# Shaping a helical minibinder against ChpT

The starting design is a 75-residue minibinder that lays two helices across a largely helical face of ChpT, a protein phosphotransferase from Alphaproteobacteria. All structures and binding changes described here are computational predictions, and none has been measured.

Target sequence: MQTDLPETEADLAALVGSRLCHDLISPLGAIGNGVELLTMSGVAMSPELQLIAESIASANARVKFFRIAFGQASAEHRLGRPELVTLMKALSQGGRMAYDWQVEGDQPRRAVKLAFLAILCLEPALPRGGTITIRHEDGAWLVSARAERTKSDPALWANLDGEPSAISPAQVQFALLPRAAAAQGRALRWEISDTGAAIAF

Starting binder sequence: MARFRNRSGGGDEDDPLYELYEIAKRAYKVARLLYRLLRSRGDDSEIIRAIERAIDRFYDKYENLADILRRRRRR

Backbone model:
């Protein structure tokens, strides 16, 4: 039996993703501790050990990012700038994407979740990499991407207007973001062009 | 380096669950390598045991997710 509602499939995917992220954090921590033990015990940092250390740090950052994007957030939970900047730096070190967190101060986790879902929507538009910048000024959030060339898909992006059409399982963020924004009383605006894309809320 | 998103802008979809599967699978491989290195040195047995438990957890998680991903792609 096929799924009758796209939001229902997206909600299930988010739940599975959130539980997986939760279950991966402790084992990833154990690996990180093992790497740290080797380096502190005088083991020379071979190219192989350096790659292991970088791979685990990158994995840990990405799991933490997904946990925030897919997880539930109470109205009282807040995230601090030092933690978020550290996370963005770690996410940037693993690939072709640079993430520039320009938001000041502590922010509600609910709002950070929307920003992280917006990042997930922007990433498919940057198949060759690029820079994603996150700003928050005067109560408004702007998550923008810049690249030499973007992959424009206006039909996919139209789902952000709150009238979802058929969304593939691989594109759940395009169902999740507008629902989460509406639940917080925020309206989404978006644009996509050949050299950039942006989501505001 | 696209280590956990081994995609060239095509091929596999930009599916967050598939990315998490790749992370768990790679973490499993790294954990096994690290386990062998630490055992060969005779280092702290408590950390070695924690890594051994992590190996089992990674294996279970990426196997479960592989099943979920297969079901999502059927019609």
């Amino acid at each position: 039996m096929q799924t009758d509602l796209p939001e229902t499939e997206a909600d299930l995917a988010a739940l599975v993703g959130s539980r997986l992220c939760h279950d991966l954090i402790s084992p990833l921590g154990a690996i990180g501790n093992g790497v740290e033990l080797l380096t502190m015990s005088g083991v020379a940092m071979s190219p192989e050990l350096q790659l292991i250390a970088e791979s685990i740090a990158s994995a840990n950052a990405r799991v933490k990012f997904f946990r925030i994007a897919f997880g539930q957030a109470s109205a009282e939970h807040r995230l601090g700038r030092p933690e978020l900047v550290t996370l963005m730096k770690a996410l940037s070190q693993g690939g072709r994407m640079a993430y520039d967190w320009q938001v000041e101060g502590d922010q509600p986790r609910r709002a950070v979740k929307l920003a992280f879902l917006a990042i997930l929507c922007l990433e498919p538009a940057l198949p060759r990499g690029g820079t994603i910048t996150i700003r928050h000024e005067d109560g408004a959030w702007l998550v923008s991407a810049r690249a030499e060339r973007t992959k424009s898909d206006p039909a996919l992006w139209a789902n952000l207007d709150g009238e979802p059409s058929a969304i593939s399982p691989a594109q759940v963020q395009f169902a999740l973001l507008p629902r989460a924004a509406a639940a917080q009383g925020r309206a989404l605006r978006w644009e996509i062009s050949d050299t950039g894309a942006a989501i505001a809320f | 380096m696209a280590r956990f998103r081994n995609r060239s802008g095509g091929g596999d979809e930009d599916d967050p669950l598939y990315e998490l599967y790749e992370i768990a699978k790679r973490a499993y491989k790294v954990a096994r390598l690290l386990y062998r290195l630490l055992r060969s040195r005779g280092d702290d047995s408590e950390i070695i045991r924690a890594i051994e438990r992590a190996i089992d957890r990674f294996y279970d998680k990426y196997e479960n997710l592989a099943d979920i991903l297969r079901r999502r792609r059927r019609r």

The binder's first helix runs from Pro16 and Leu20, which rest on target Phe66, to Leu34 and Leu38, which meet target Leu38. Its second helix sets Phe58 against target Leu24, Pro27, Leu28 and Ile31. Salt bridges join binder Glu19 to target Arg62, and binder Arg57 and Lys61 to target Asp23.

Each new design mutates the best one so far, called the baseline, and is compared with it.

## The leading loop

Arg7Tyr + Glu13Gln removes two charges from the loop before the first helix, where neither residue has steady contact with ChpT. Predicted binding is about the same, and the baseline stays. The new side chains find no steady partner either, which probably explains the indifference, although binder Arg57 loses its salt bridge to target Asp23.

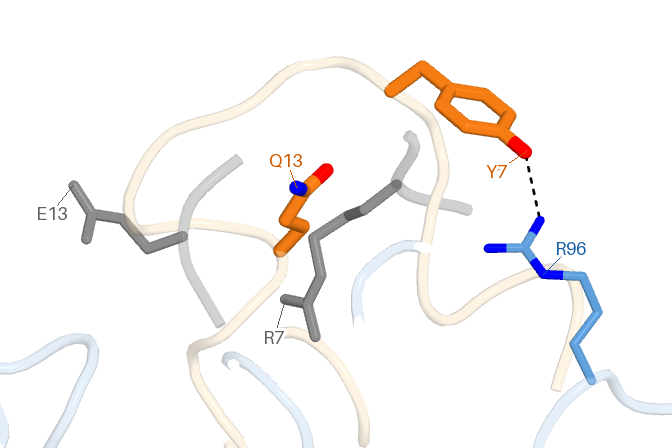
Arg7Tyr + Glu13Gln with target Arg96, the old binder overlaid on the new pose; old side chains are gray, new ones orange and target residues blue. The close-ups each come from a single predicted structure, whose polar contacts are dashed; the text counts only contacts that most of the models share.

## The first helix and its hydrophobic partners

Leu17Ile + Leu34Asp alters two binder leucines: Leu17 touches target Ala13 and Val16, while Leu34 sits among target Ile31, Gly34, Val35 and Leu38. The predicted effect is strongly negative. No reliable placement of the binder emerges. Burying a carboxylate in a nonpolar patch costs it its surrounding water, so Asp34 is a plausible cause, though Ile17 may contribute.

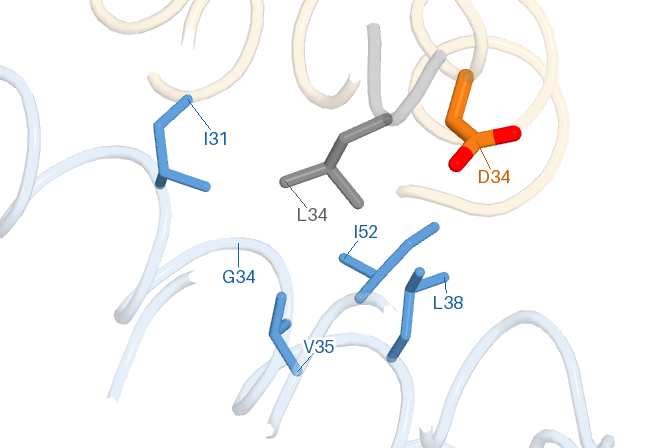
Leu34Asp overlaid on the earlier pose, with target Ile31, Gly34, Val35, Leu38 and Ile52.

In Ala31Tyr + Leu38Asn, the binder's alanine starts against target Ile31 and its leucine against target Leu37 and Leu38. This design is much less likely to bind, by the model. Tyr31 reaches target Pro27 and hydrogen-bonds to its backbone, but Asn38 keeps only target Leu38, and binder Leu34 loses target Gly34 and Leu38. The ring may wedge the helix away, or the polar asparagine may suit its nonpolar neighbors poorly.

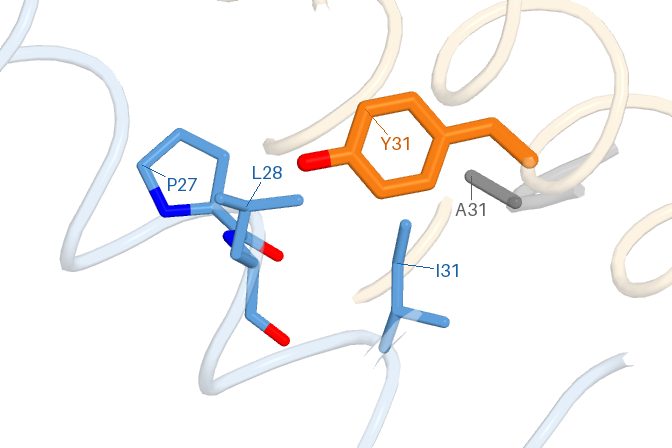
Ala31Tyr with target Pro27, Leu28 and Ile31.

Asp15Trp + Ala31Met enlarges a loop residue resting on target Ala170, along with the alanine facing target Ile31. It underperforms badly in silico. Trp15 stays on Ala170 and Met31 adds target Pro27, but binder Val30, Ala54 and Arg57 lose their contacts with target Ile52, Pro27 and Asp23, respectively. Crowding at position 31 could explain both this result and the previous one, though neither isolates it.

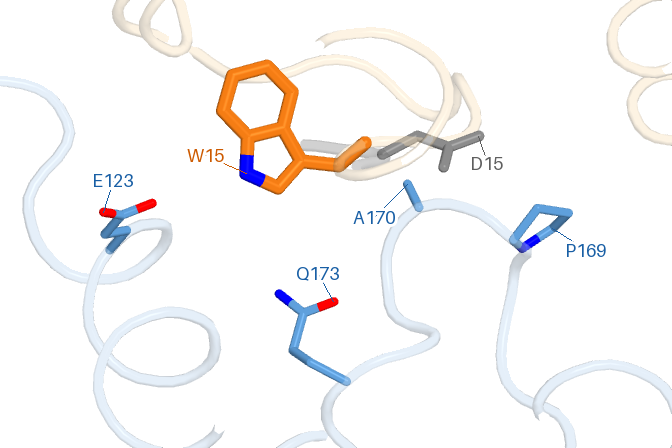
Asp15Trp with target Glu123, Pro169, Ala170 and Gln173.

Leu34Ile reshapes the binder side chain lying among target Ile31, Gly34, Val35 and Leu38. The predicted effect is positive, and this design becomes the baseline. Ile34 keeps Gly34, Val35 and Leu38 while giving up Ile31, so added contact does not explain the gain. Isoleucine is equally nonpolar but branches closer to the backbone, and that shape may fit the patch better.

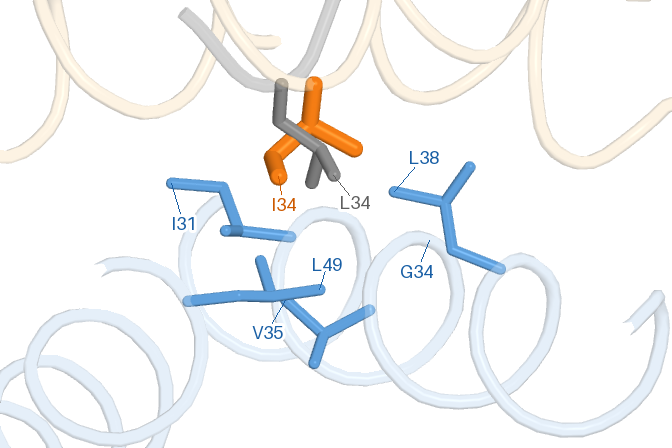
Leu34Ile with target Ile31, Gly34, Val35, Leu38 and Leu49.

## Around target Arg62, Ile52 and Val16

Glu19Phe + Ile47Ala replaces the glutamate that pairs with target Arg62 and leans on Phe66, and shortens a second-helix residue touching target Asn33 and Leu37. By the model, binding becomes far less likely. Phe19 lies against Arg62 and Phe66 without a salt bridge, Ala47 only grazes Leu37, and binder Val30 leaves target Ile52. Lost packing at position 47 or an ill-fitting ring at 19 could be responsible.

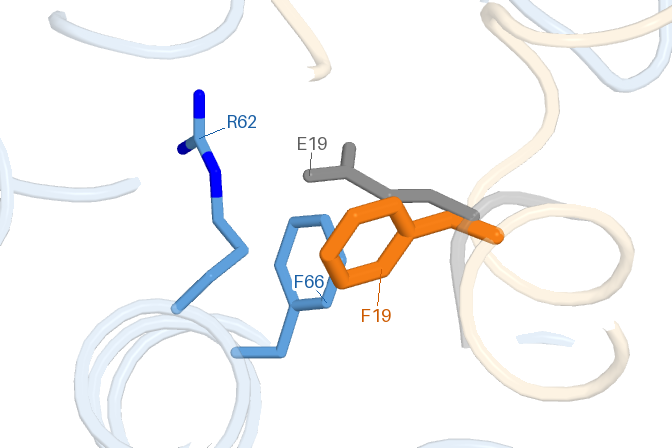
Glu19Phe with target Arg62 and Phe66.

Val30Leu lengthens a first-helix residue that touches target Ile52 and Ile56. The predicted effect is neutral, so the mutation is not kept. Leu30 holds only Ile52, and small gains elsewhere come with the loss of binder Ile51's contact with target Ala30. Extra nonpolar bulk seems to earn nothing here.

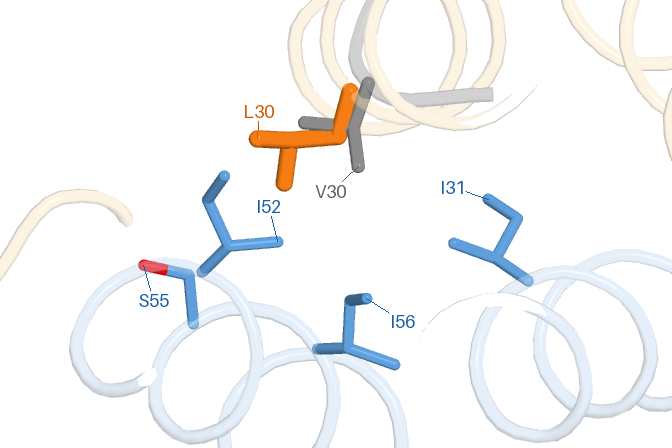
Val30Leu with target Ile31, Ile52, Ser55 and Ile56.

Asp14Ile + Glu19Arg changes a loop residue that brushes target Ala170 and reverses the charge facing target Arg62. The design ties with the baseline in silico and is set aside. Ile14 meets target Pro124 and Gln171. Arg19 stays on Phe66 and, despite the like charge of Arg62 nearby, forms a salt bridge with target Glu123. The original ion pair therefore looks replaceable, although gains and losses may be cancelling.

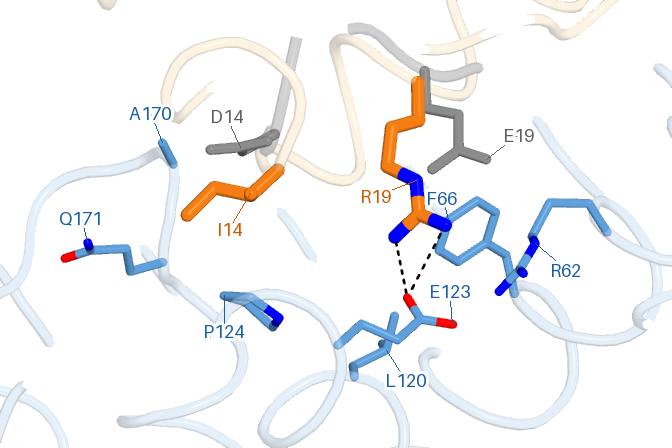
Asp14Ile + Glu19Arg with target Arg62, Phe66, Glu123, Pro124 and Gln171 among the residues drawn.

Leu17Tyr + Leu38Tyr puts rings at both ends of the first helix, where the leucines touch target Ala13 and Val16 at one end and target Leu37 and Leu38 at the other. The predicted effect is sharply negative. The binder has no dependable pose, so its contacts cannot be read. Either tyrosine may be too bulky or too polar for a site that accommodates leucine.

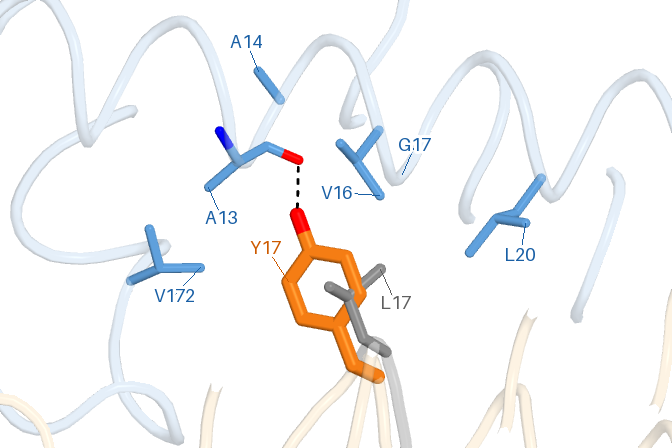
Leu17Tyr with target Ala13, Ala14, Val16, Gly17, Leu20 and Val172.

## The second helix and the interface rim

Asp14Met + Phe58Met changes the loop residue skimming target Ala170 and the ring resting on target Leu24, Pro27, Leu28 and Ile31. The model finds binding about as likely as before, and the baseline stands. Met14 remains marginal, while Met58 keeps Leu24 and Pro27 only. A flexible nonpolar chain apparently does enough of the ring's work.

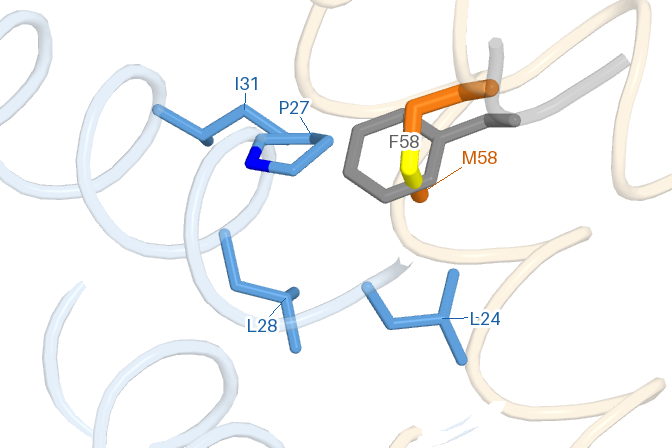
Phe58Met with target Leu24, Pro27, Leu28 and Ile31.

Leu37Ile changes the branching of a binder residue that touches target Leu38. It performs on a par with the baseline in silico and is not adopted. Ile37 makes the same contact, suggesting that this position cares less about shape than position 34 does.

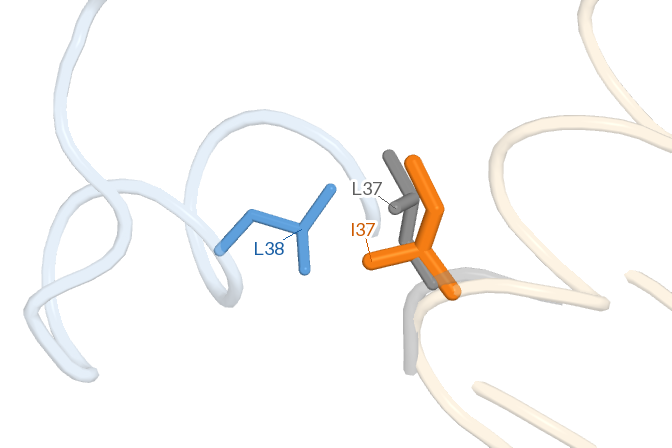
Leu37Ile with target Leu38.

Asp43Ile + Ile47Phe mutates the loop between the helices, where the aspartate is only just in reach of target Leu37, and the isoleucine lying on target Asn33 and Leu37. The design underperforms in silico. Ile43 makes only glancing contacts, Phe47 keeps Asn33 but loses Leu37, and binder Arg41 no longer hydrogen-bonds to target Ser41. As with Ala47, a weaker hold on Leu37 may be part of the cost.

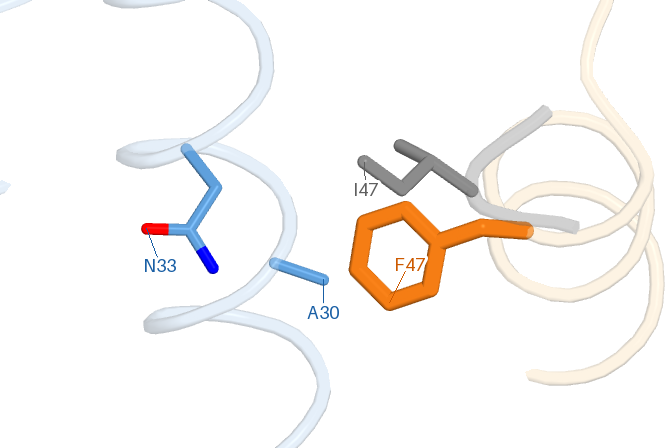
Ile47Phe with target Ala30 and Asn33, the old binder overlaid on the new pose.

Ala31Met + Lys61His revisits the alanine on target Ile31 and replaces a lysine that lies along target Leu20 and Leu24 and pairs with Asp23. The predicted effect is negative. Met31 still touches Ile31, while His61 meets target Arg19 and Leu20 and hydrogen-bonds to Asp23. The binder shifts, and its first helix loses contacts with target Val16, Val63 and Ile52. Bulk at position 31 is again a suspect, though the histidine may share the blame.

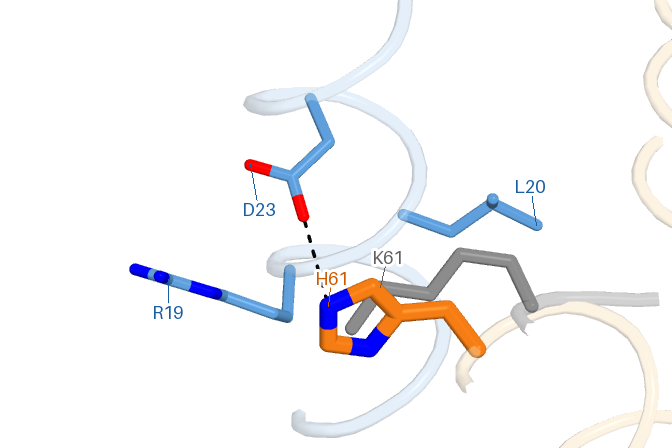
Lys61His with target Arg19, Leu20 and Asp23, the old binder overlaid on the new pose.

## Facing target Ile52 and Leu38

Leu33Tyr enlarges a binder residue that, in this baseline, hardly reaches target Ile52. Predicted binding is essentially unchanged, so leucine stays. Tyr33 does settle against Ile52, but added contact at the edge of the interface seems to be worth little.

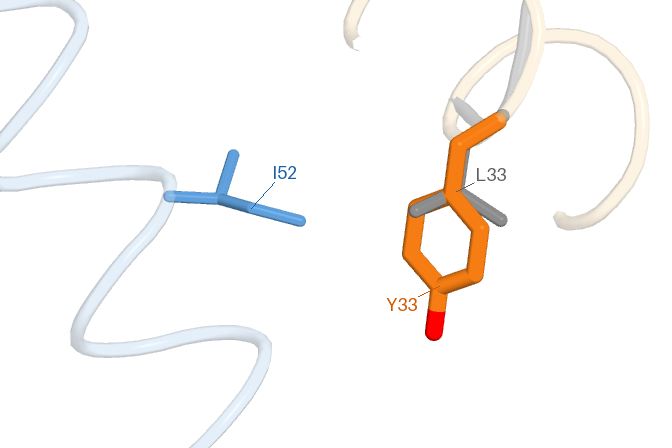
Leu33Tyr with target Ile52.

Glu19Gln + Val30Asp neutralizes the partner of target Arg62 and puts a charge where valine touches target Ile52 and Ile56. This design outperforms the baseline in silico and replaces it. Gln19 hydrogen-bonds to Arg62 and stays on Phe66, while Asp30 still touches Ile52. Binder Leu33 now reaches target Glu48 and Ile52, and binder Asp14 reaches target Pro124.

Slightly better seating may account for the gain, but neither mutation can be credited alone. The contacts do not explain why an aspartate is acceptable beside Ile52; perhaps it remains partly exposed to water.

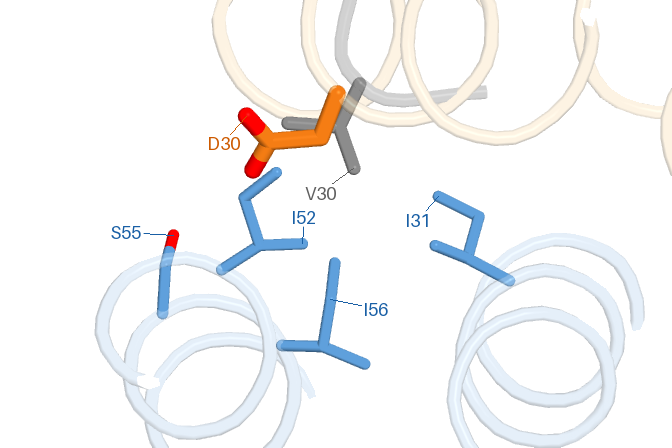
Val30Asp with target Ile31, Ile52, Ser55 and Ile56.

Leu37Ile is now tested on the new baseline, where binder Leu37 still touches target Leu38. Once more the predicted effect is neutral, and leucine is retained. The contact is unchanged, which supports reading the two side chains as interchangeable here.

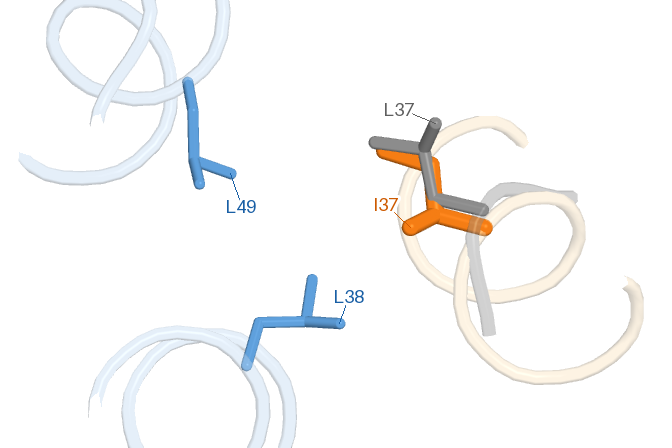
Leu37Ile with target Leu38 and Leu49.

## Near target Asp23 and Pro124

Asp14His + Lys61Val replaces the loop residue on target Pro124 and the lysine that spans target Leu20, Asp23 and Leu24. The design is more likely to bind, by the model, and becomes the baseline. His14 stays on Pro124, while Val61 touches only Leu24, giving up the salt bridge to Asp23.

The binder shifts, bringing its Phe4 onto target Pro169 and breaking the hydrogen bonds from its Gln19 to target Arg62 and its Arg72 to the Pro169 backbone. A compact residue at 61 may allow better seating, but the histidine could equally be responsible.

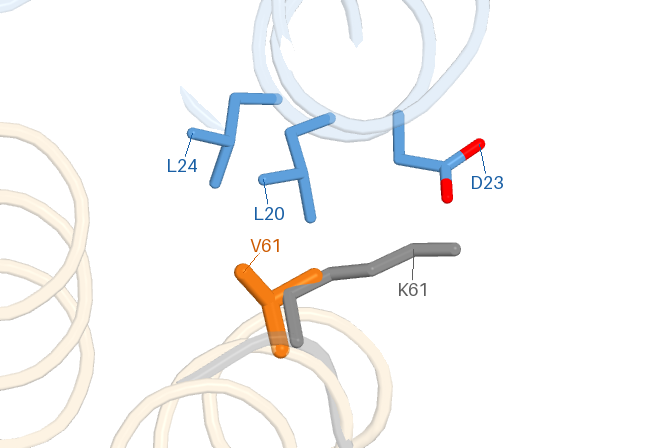
Lys61Val with target Leu20, Asp23 and Leu24.

## What ChpT asks of a binder

The best design carries Asp14His + Glu19Gln + Val30Asp + Leu34Ile + Lys61Val. It far outperforms the starting design in silico, and its interface is predicted with confidence.

Final binder sequence: MARFRNRSGGGDEHDPLYQLYEIAKRAYKDARLIYRLLRSRGDDSEIIRAIERAIDRFYDVYENLADILRRRRRR

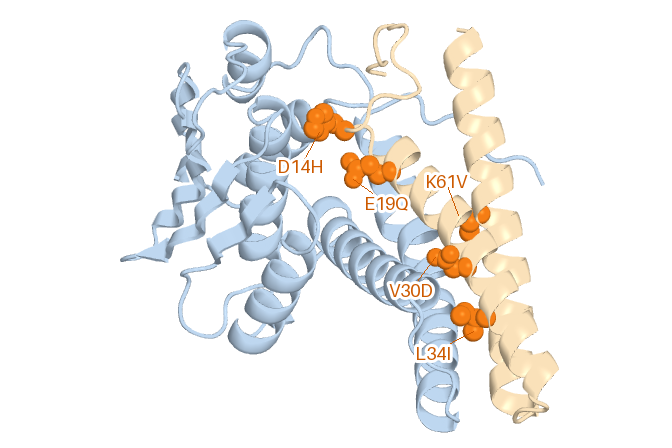
The final complex, with the target pale blue, the binder pale orange and side chains that differ from the start as orange spheres.

The predictions favor a mostly nonpolar binding face. Binder Pro16, Leu20 and Ile23, never mutated here, cover the region around target Phe66 and Val63. Position 34 does best with isoleucine against target Gly34, Val35 and Leu38, the only gain traced to a single mutation. Position 58 covers target Leu24 and Pro27 with phenylalanine, and methionine appears tolerable.

Polar contacts look more negotiable. The favored design pairs glutamine at 19 with aspartate at 30, and histidine at 14 with valine at 61, while binder Arg57 keeps its salt bridge to target Asp23. Extra bulk at 30 or 33 brings no predicted benefit.

The predictions also favor keeping alanine at 31, leucine at 17 and 38, and isoleucine at 47, though the evidence comes from paired mutations. With the same caveat, the changes to avoid are a large side chain facing target Ile31 from position 31, a charge at 34, and substitutions at 38 or 47 that loosen the hold on target Leu37.